The target is a lipoprotein from Algoriphagus.

Target sequence: MKINYLVAFATMLVFSFSCQEKENPIQACGVENPVANLTWLNERVEELESTEFGRNYSYISEVLYQGQTLFMEGNCCPNCNSVFTYYDCQGNLFEDEIASTEVTENKLIWKSESSLCTVGE

Starting binder sequence: GKKVKRYALVMIPKEKDEENTIDFEGRPGLMAYLPTAQKDGETEEEVVQKLAKRFLKIMKRRGYNTENVELYYKKEKEDEFKKFKLKQ

A model of the two together, with the target as the first chain:
Amino acid sequence: MKINYLVAFATMLVFSFSCQEKENPIQACGVENPVANLTWLNERVEELESTEFGRNYSYISEVLYQGQTLFMEGNCCPNCNSVFTYYDCQGNLFEDEIASTEVTENKLIWKSESSLCTVGE
Amino acid sequence: GKKVKRYALVMIPKEKDEENTIDFEGRPGLMAYLPTAQKDGETEEEVVQKLAKRFLKIMKRRGYNTENVELYYKKEKEDEFKKFKLKQ
């Protein structure tokens, strides 16, 4: 009995496991165009569009924090102190304190057509 | 629902900071807009207390003296600020 058959069989099993990809946490939201396709976020954007402050200064980004997708609401108000708010995929306030320097993969997903912000340009 | 609301909060700083303040009824005010998710059954007062604690923590981290400061808030769409006190 030759050891080569056992080695070849084990190699094929290892190759099968190597083809498995881990789910990317960003894919956990599973939604393209989240402003259109996440109901809570669509409603938030409509609320922001309904005010002069929201149209001029507000924006929303999709970000990665510790492997988790979050949505970051910010503003470019020139005389305001900047404060970011983070939401999970379900629209719940992400209650942990987040240093903005620990946030990665920032992708602007919304600002108004009339926005005065330069984010995303 | 868990609709997110935005509030403006103002603290009256104890020391002048002309570059970071607004004119707030003739006094310098440090203002920020803070969005929040109001939970079912949460009152406006409860939401504002949470936002105020977060706001003051941020201002303290940025170097402001936040002890016993005057605080004001309004909803984003309202014109007038209301004075309030931080509980605790």
């Amino acid at each position: 009995m030759k050891i080569n058959y056992l080695v070849a069989f084990a190699t094929m099993l290892v190759f099968s496991f190597s083809c498995q990809e881990k789910e990317n946490p960003i894919q956990a939201c599973g939604v393209e165009n989240p402003v259109a396709n996440l109901t809570w976020l669509n409603e938030r954007v409509e609320e922001l569009e309904s005010t002069e402050f929201g149209r001029n200064y507000s924006y929303i980004s999709e970000v990665l924090y510790q492997g988790q997708t979050l949505f970051m609401e910010g503003n470019c108000c020139p005389n305001c102190n900047s404060v970011f708010t983070y939401y999970d995929c379900q629209g719940n306030l992400f209650e942990d304190e987040i240093a903005s320097t620990e946030v990665t993969e920032n992708k602007l997903i919304w600002k108004s057509e009339s926005s005065l912000c330069t984010v995303g340009e | 629902g868990k609709k997110v609301k935005r509030y403006a909060l103002v603290m009256i700083p104890k020391e002048k900071d002309e570059e970071n303040t607004i004119d707030f009824e003739g006094r310098p005010g440090l203002m920020a807009y803070l969005p929040t998710a109001q939970k079912d059954g949460e009152t406006e007062e409860e939401v504002v207390q949470k936002l105020a604690k977060r706001f003051l923590k941020i201002m303290k981290r940025r170097g402001y003296n936040t002890e016993n400061v005057e605080l004001y808030y309004k909803k984003e769409k309202e014109d007038e600020f209301k004075k309030f006190k931080l509980k605790q």

Every structure and binding outcome described here comes from computer prediction, and none has been measured.

The first variant, p.Ala37Glu, comes out level with the starting design in the prediction. The swap adds a negative charge to the binder's third strand, but neither sequence settles into a reliable pose on the target, so there are no contacts to interpret. The starting design remains the template, the best sequence so far and the one on which the next variant is built.

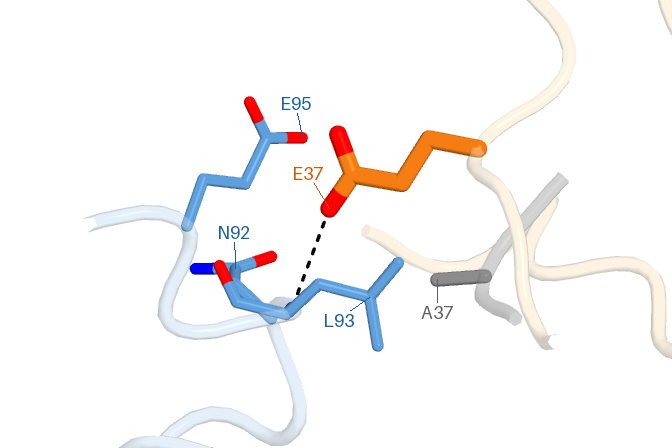
The p.Ala37Glu swap near target Asn92, Leu93 and Glu95, with the old side chain in gray, the new one in orange and target residues in blue. These views use one predicted model apiece and draw its polar contacts as dashes; the text follows the consensus of the predictions, so the two can differ.

With p.Tyr33Ile/p.Arg62Leu, the prediction again hardly moves. Aliphatic side chains replace an aromatic ring in the binder's third strand and a positive charge in its helix. The binder's placement is still uncertain, so the tie says little about what either position needs.

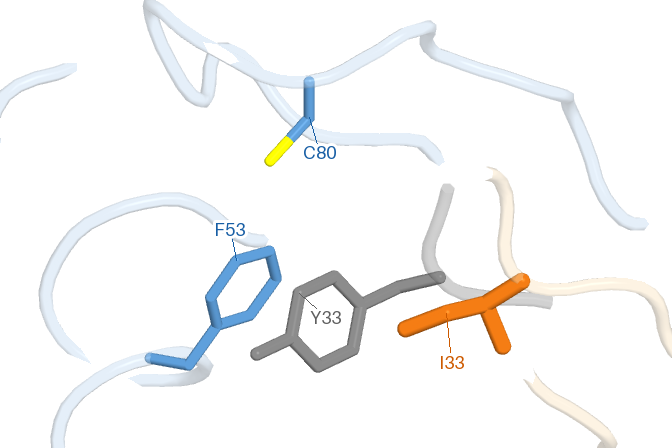
The p.Tyr33Ile swap, shown with target Phe53 and Cys80.

The variant p.Val4Trp comes out neither ahead nor behind. A large ring in the binder's first strand offers more surface for packing, yet no dependable pose emerges.

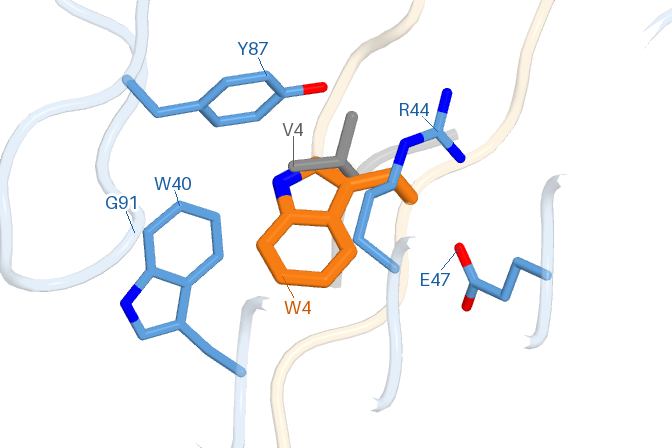
The p.Val4Trp swap, shown with target Trp40, Arg44, Glu47, Tyr87 and Gly91.

Next, p.Lys77Ser leaves the prediction about where it was. Trading a long, positive side chain in a binder loop for a small hydroxyl group does not resolve where the binder sits.

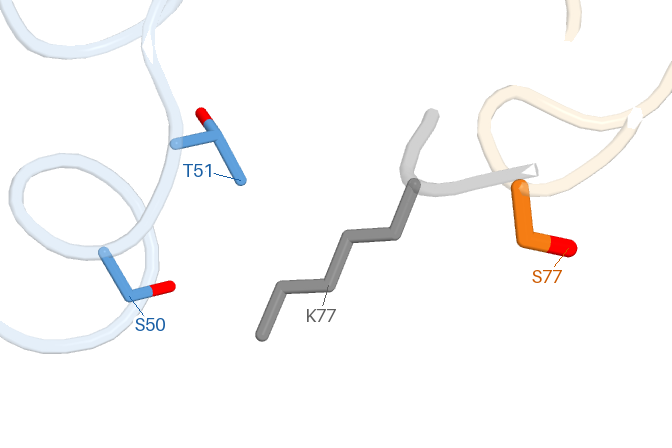
The p.Lys77Ser swap beside target Ser50 and Thr51.

At the same position, p.Lys77Thr also draws even with the template. Threonine adds a methyl group to what serine offers, and the pose is still unsettled. None of the swaps so far is carried forward.

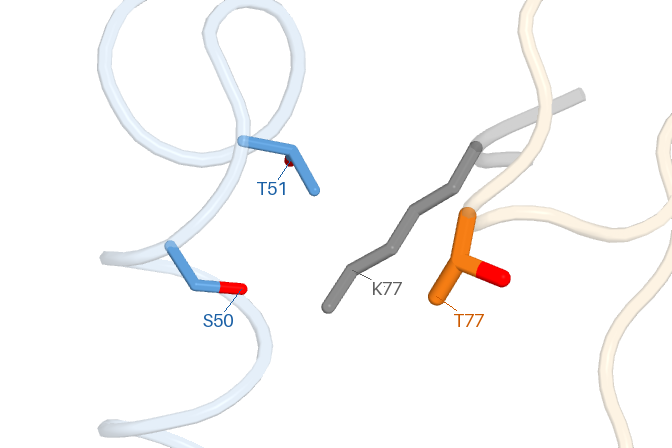
The p.Lys77Thr swap beside target Ser50 and Thr51.

The variant p.Thr36Phe comes out ahead in the prediction. Where the threonine version had no trustworthy placement, the new ring on the binder's third strand grazes Leu93, in a target loop. Phenylalanine against leucine is a reasonable hydrophobic pairing, although so light a touch may not explain the whole gain. This variant becomes the template.

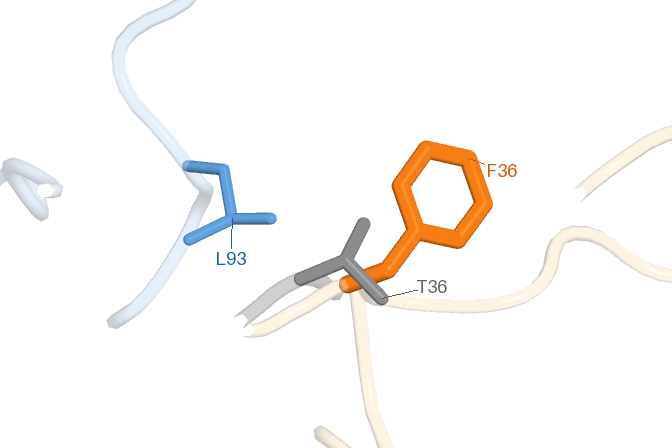
The p.Thr36Phe swap with target Leu93.

With p.Pro35Ala/p.Lys85Glu, the design comes out far ahead in the prediction. In the binder's third strand, Pro35 lay against target Glu73 and Thr85, whereas Ala35 rests on target Leu93. The first strand also changes partners. Binder Val4 moves from target Arg44 to Leu93, and binder Arg6 leaves target Phe53 and Ser58 to lie along Arg44 and hydrogen-bond to Tyr87. Binder position 85, in a loop, has no lasting target contact as either lysine or glutamate. This variant alone cannot divide the credit between the swaps, and both enter the template.

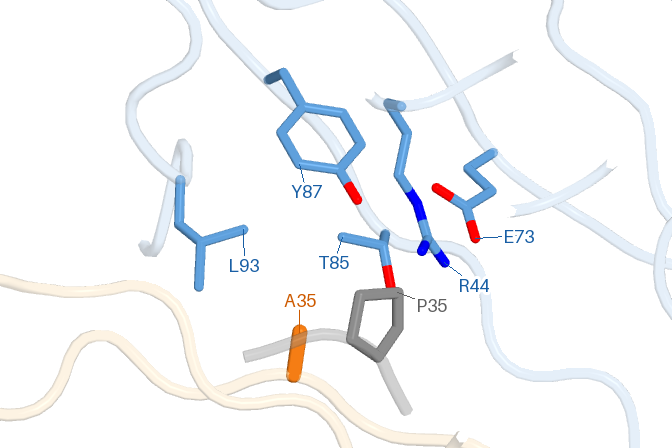
The p.Pro35Ala swap, shown with target Arg44, Glu73, Thr85, Tyr87 and Leu93.

The reversal p.Ala35Pro falls far behind in the prediction. The pose shifts, taking binder residue 35 off target Leu93 and back to Thr85. Binder Val4 also loses Leu93, while binder Arg6 gives up target Arg44 and Tyr87 for Phe53, Ser58 and a salt bridge with Glu73. Because binder Glu85 is still present, this comparison isolates the value of Ala35. Proline restricts the backbone and lacks an amide hydrogen, so it probably distorts the strand and keeps the binder from seating on Leu93. Alanine stays.

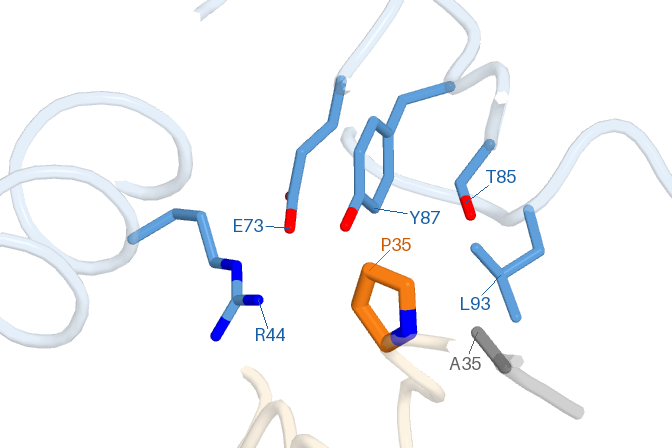
The p.Ala35Pro swap, shown with target Arg44, Glu73, Thr85, Tyr87 and Leu93.

The variant p.Asn20Ile/p.Arg62His comes out well behind the template. Binder Asn20, in a loop, had a backbone-mediated hydrogen bond to target Asn81, and isoleucine keeps no regular contact there. In the binder's helix, Arg62 bonded to the backbone of target Ser82, while the shorter histidine bonds to Asn81 instead. Either swap could be disturbing the hold on this polar target loop, and neither is kept.

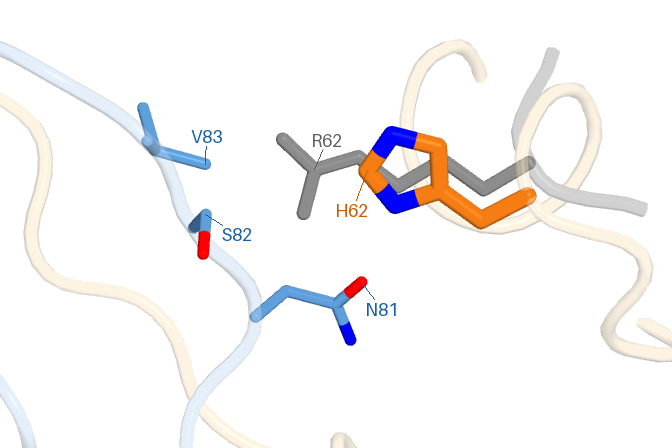
The p.Arg62His swap, shown with target Asn81, Ser82 and Val83.

For p.Leu34Phe, the prediction puts the design far behind. Leu34, in the binder's third strand, has no persistent contact with the target, whereas phenylalanine reaches target Val83. The added contact does not account for the loss. Perhaps the larger ring crowds the binder's own packing, and the template keeps its leucine.

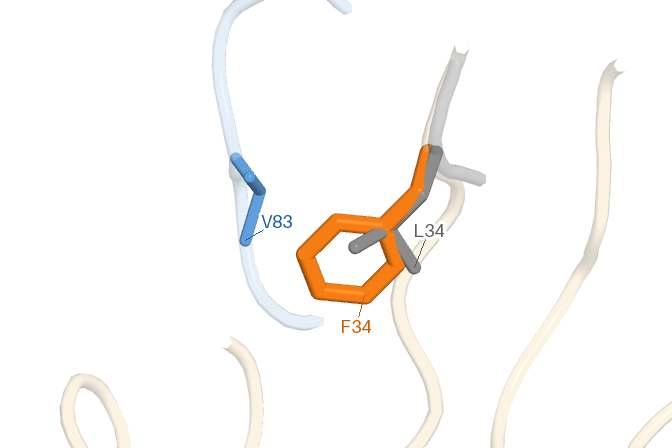
The p.Leu34Phe swap with target Val83.

The swap p.Lys75Arg moves the design ahead in the prediction. It preserves a positive charge in the binder's fourth strand, and neither side chain stays in touch with the target, so the contacts leave the gain unexplained. An effect on the binder's own fold is possible. Arg75 joins the template.

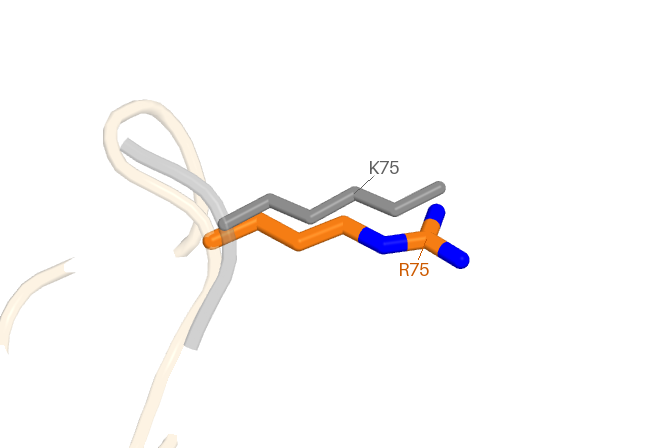
The p.Lys75Arg swap, with no target residue near enough to be drawn.

With p.Arg61Asn/p.Glu76Asn, the design drops far behind and no longer has a reliable predicted pose. In the template, Arg61 of the binder's helix forms a salt bridge with target Glu97. Binder Glu76, in a loop, forms another with target Arg44, despite lying near the like charges of target Glu47 and Glu73. Neutral asparagine can replace neither bridge. That is a plausible cause of the loss, though the two contributions cannot be separated, and both charged residues are retained.

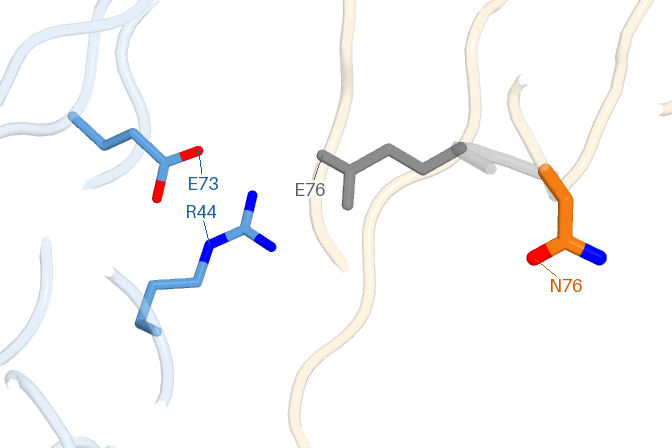
The p.Glu76Asn swap laid onto the template's pose, with target Arg44 and Glu73.

The variant p.Arg62Gln comes out behind in the prediction. Like the arginine in this template, glutamine hydrogen-bonds to target Asn81 and the backbone of Ser82. Elsewhere, binder Leu30 gains packing against Asn81, but binder Thr21 loses its backbone-to-backbone bond with target Asn79. Arginine's length or charge may help seat the whole target loop, an idea that also fits the histidine variant. Arg62 stays.

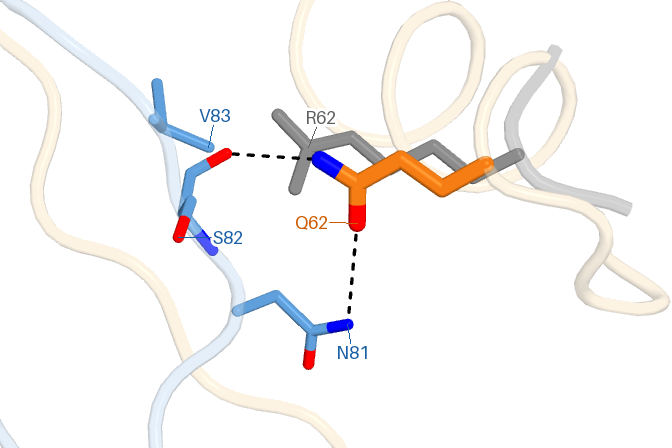
The p.Arg62Gln swap, shown with target Asn81, Ser82 and Val83.

A single swap, p.Met31Lys, leaves the design a long way behind in the prediction. Residue 31, in the binder's third strand, keeps its backbone pairing with target Asn81 and even adds hydrogen bonding to that residue, while binder Ala37 comes to rest on target Leu93. However, the bond between binder Thr21 and target Asn79 is again missing. A charged side chain may fit poorly where hydrophobic methionine sat, unsettling the nearby backbone. The swap is dropped.

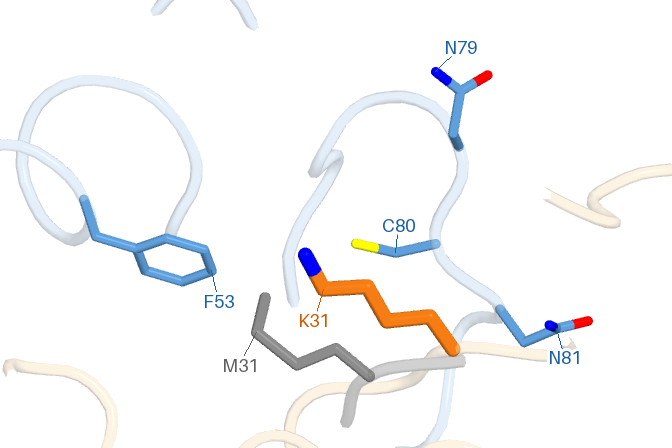
The p.Met31Lys swap, shown with target Phe53, Asn79, Cys80 and Asn81.

The pair p.Arg6Ala/p.Met31Pro also comes out far behind, with no dependable pose. Binder Arg6 had packed along target Arg44 despite their like charges, formed a salt bridge with Glu47 and hydrogen-bonded to Tyr87. Alanine is too short and nonpolar to do the same. Proline at binder position 31, lacking an amide hydrogen, could disrupt the backbone pairing with target Asn81. Either change might be enough to explain the result, and the template is unchanged.

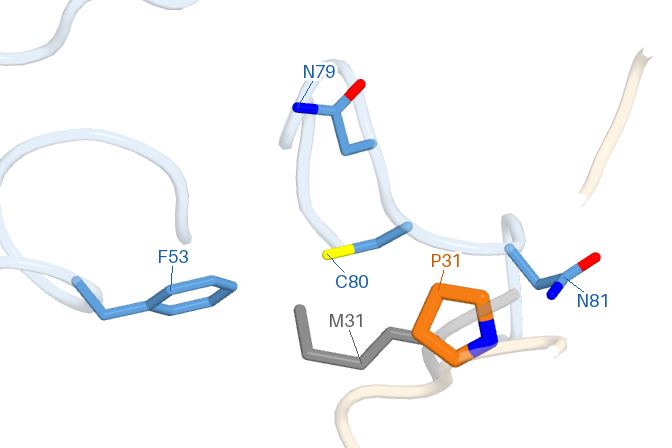
The p.Met31Pro swap, shown with target Phe53, Asn79, Cys80 and Asn81.

With p.Ala32Leu/p.Arg61Lys, the design comes out behind in the prediction. Ala32, in the binder's third strand, touches target Val83, and leucine spreads across Asn81 and Ser82 as well. Binder Glu19 gains a backbone-mediated bond to target Asn79. Meanwhile, the salt bridge from binder Arg61 to target Glu97 dwindles to a faint contact with lysine. The weakened bridge, crowding by leucine or both could be responsible, and neither swap is adopted.

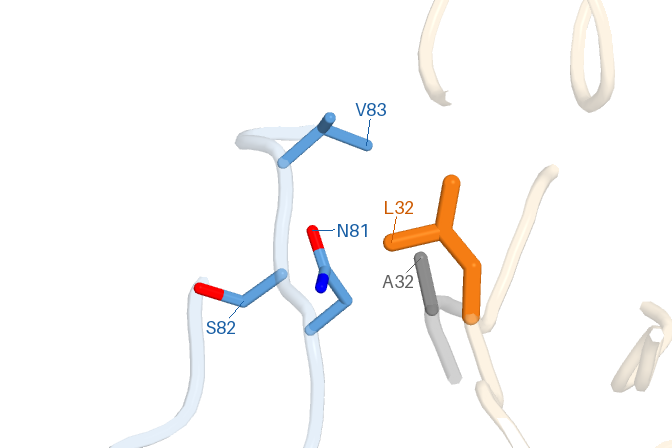
The p.Ala32Leu swap, shown with target Asn81, Ser82 and Val83.

The prediction places p.Val4Leu/p.Arg6Gln far behind, and the binder's position becomes uncertain. Both swaps lie in its first strand. Leucine is bulkier than the valine that fitted against target Leu93, and glutamine cannot reproduce arginine's salt bridge with target Glu47. Both variants that remove binder Arg6 lose the pose, which suggests that it matters, but each also carries another swap. This pair is not kept.

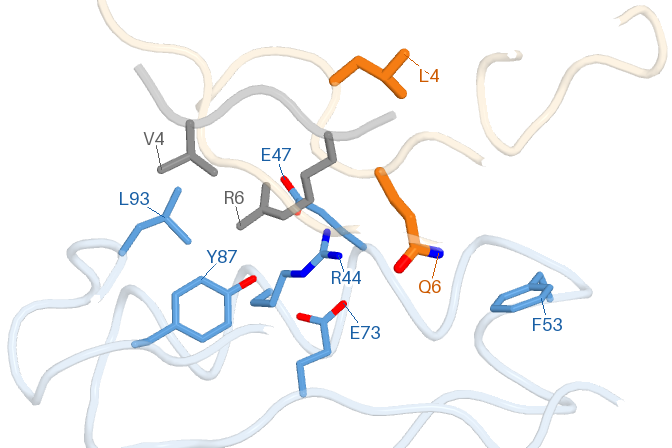
The p.Val4Leu/p.Arg6Gln swaps, shown with target Arg44, Glu47, Phe53, Glu73, Tyr87 and Leu93.

The best design overall is the template established by p.Lys75Arg, which carries p.Pro35Ala/p.Thr36Phe/p.Lys75Arg/p.Lys85Glu relative to the start. It comes out far ahead of the starting design in the prediction and has a confidently modelled interface.

Final binder sequence: GKKVKRYALVMIPKEKDEENTIDFEGRPGLMAYLAFAQKDGETEEEVVQKLAKRFLKIMKRRGYNTENVELYYKREKEDEFKKFELKQ

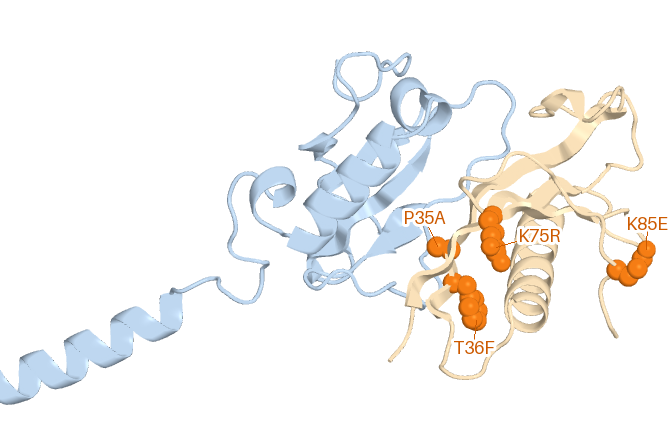
The whole final complex, with the target in pale blue, the binder in pale orange and side chains that differ from the start as orange spheres.

Against this target, the predictions favor compact hydrophobic side chains on Leu93, supplied by binder Val4 and Ala35. Phenylalanine at binder position 36 and arginine at 75 also help, though neither makes a firm target contact in the final model. Along the target loop from Asn79 to Val83, the favored design pairs backbones through binder Thr21 and Met31 and adds hydrogen bonds from Arg62. Binder Ile22 packs against target Asn79, Met59 against Asn81, and Ala32 and Ile58 against Val83, while binder Tyr33 meets target Phe53.

The predictions also favor complementary charges. Binder Arg6 and Lys77 pair with target Glu47, with Arg6 also reaching Tyr87. Binder Glu76 pairs with target Arg44, and binder Lys57 and Arg61 with target Glu97. Support for these individual residues is less direct, since it rests on modelled contacts and combined swaps.

The clearest things to avoid in the binder, according to the predictions, are proline at 35, phenylalanine at 34, lysine at 31 and glutamine in place of Arg62. Several of these create new contacts and still come out behind, so an added contact is worth judging by what happens to the rest of the interface.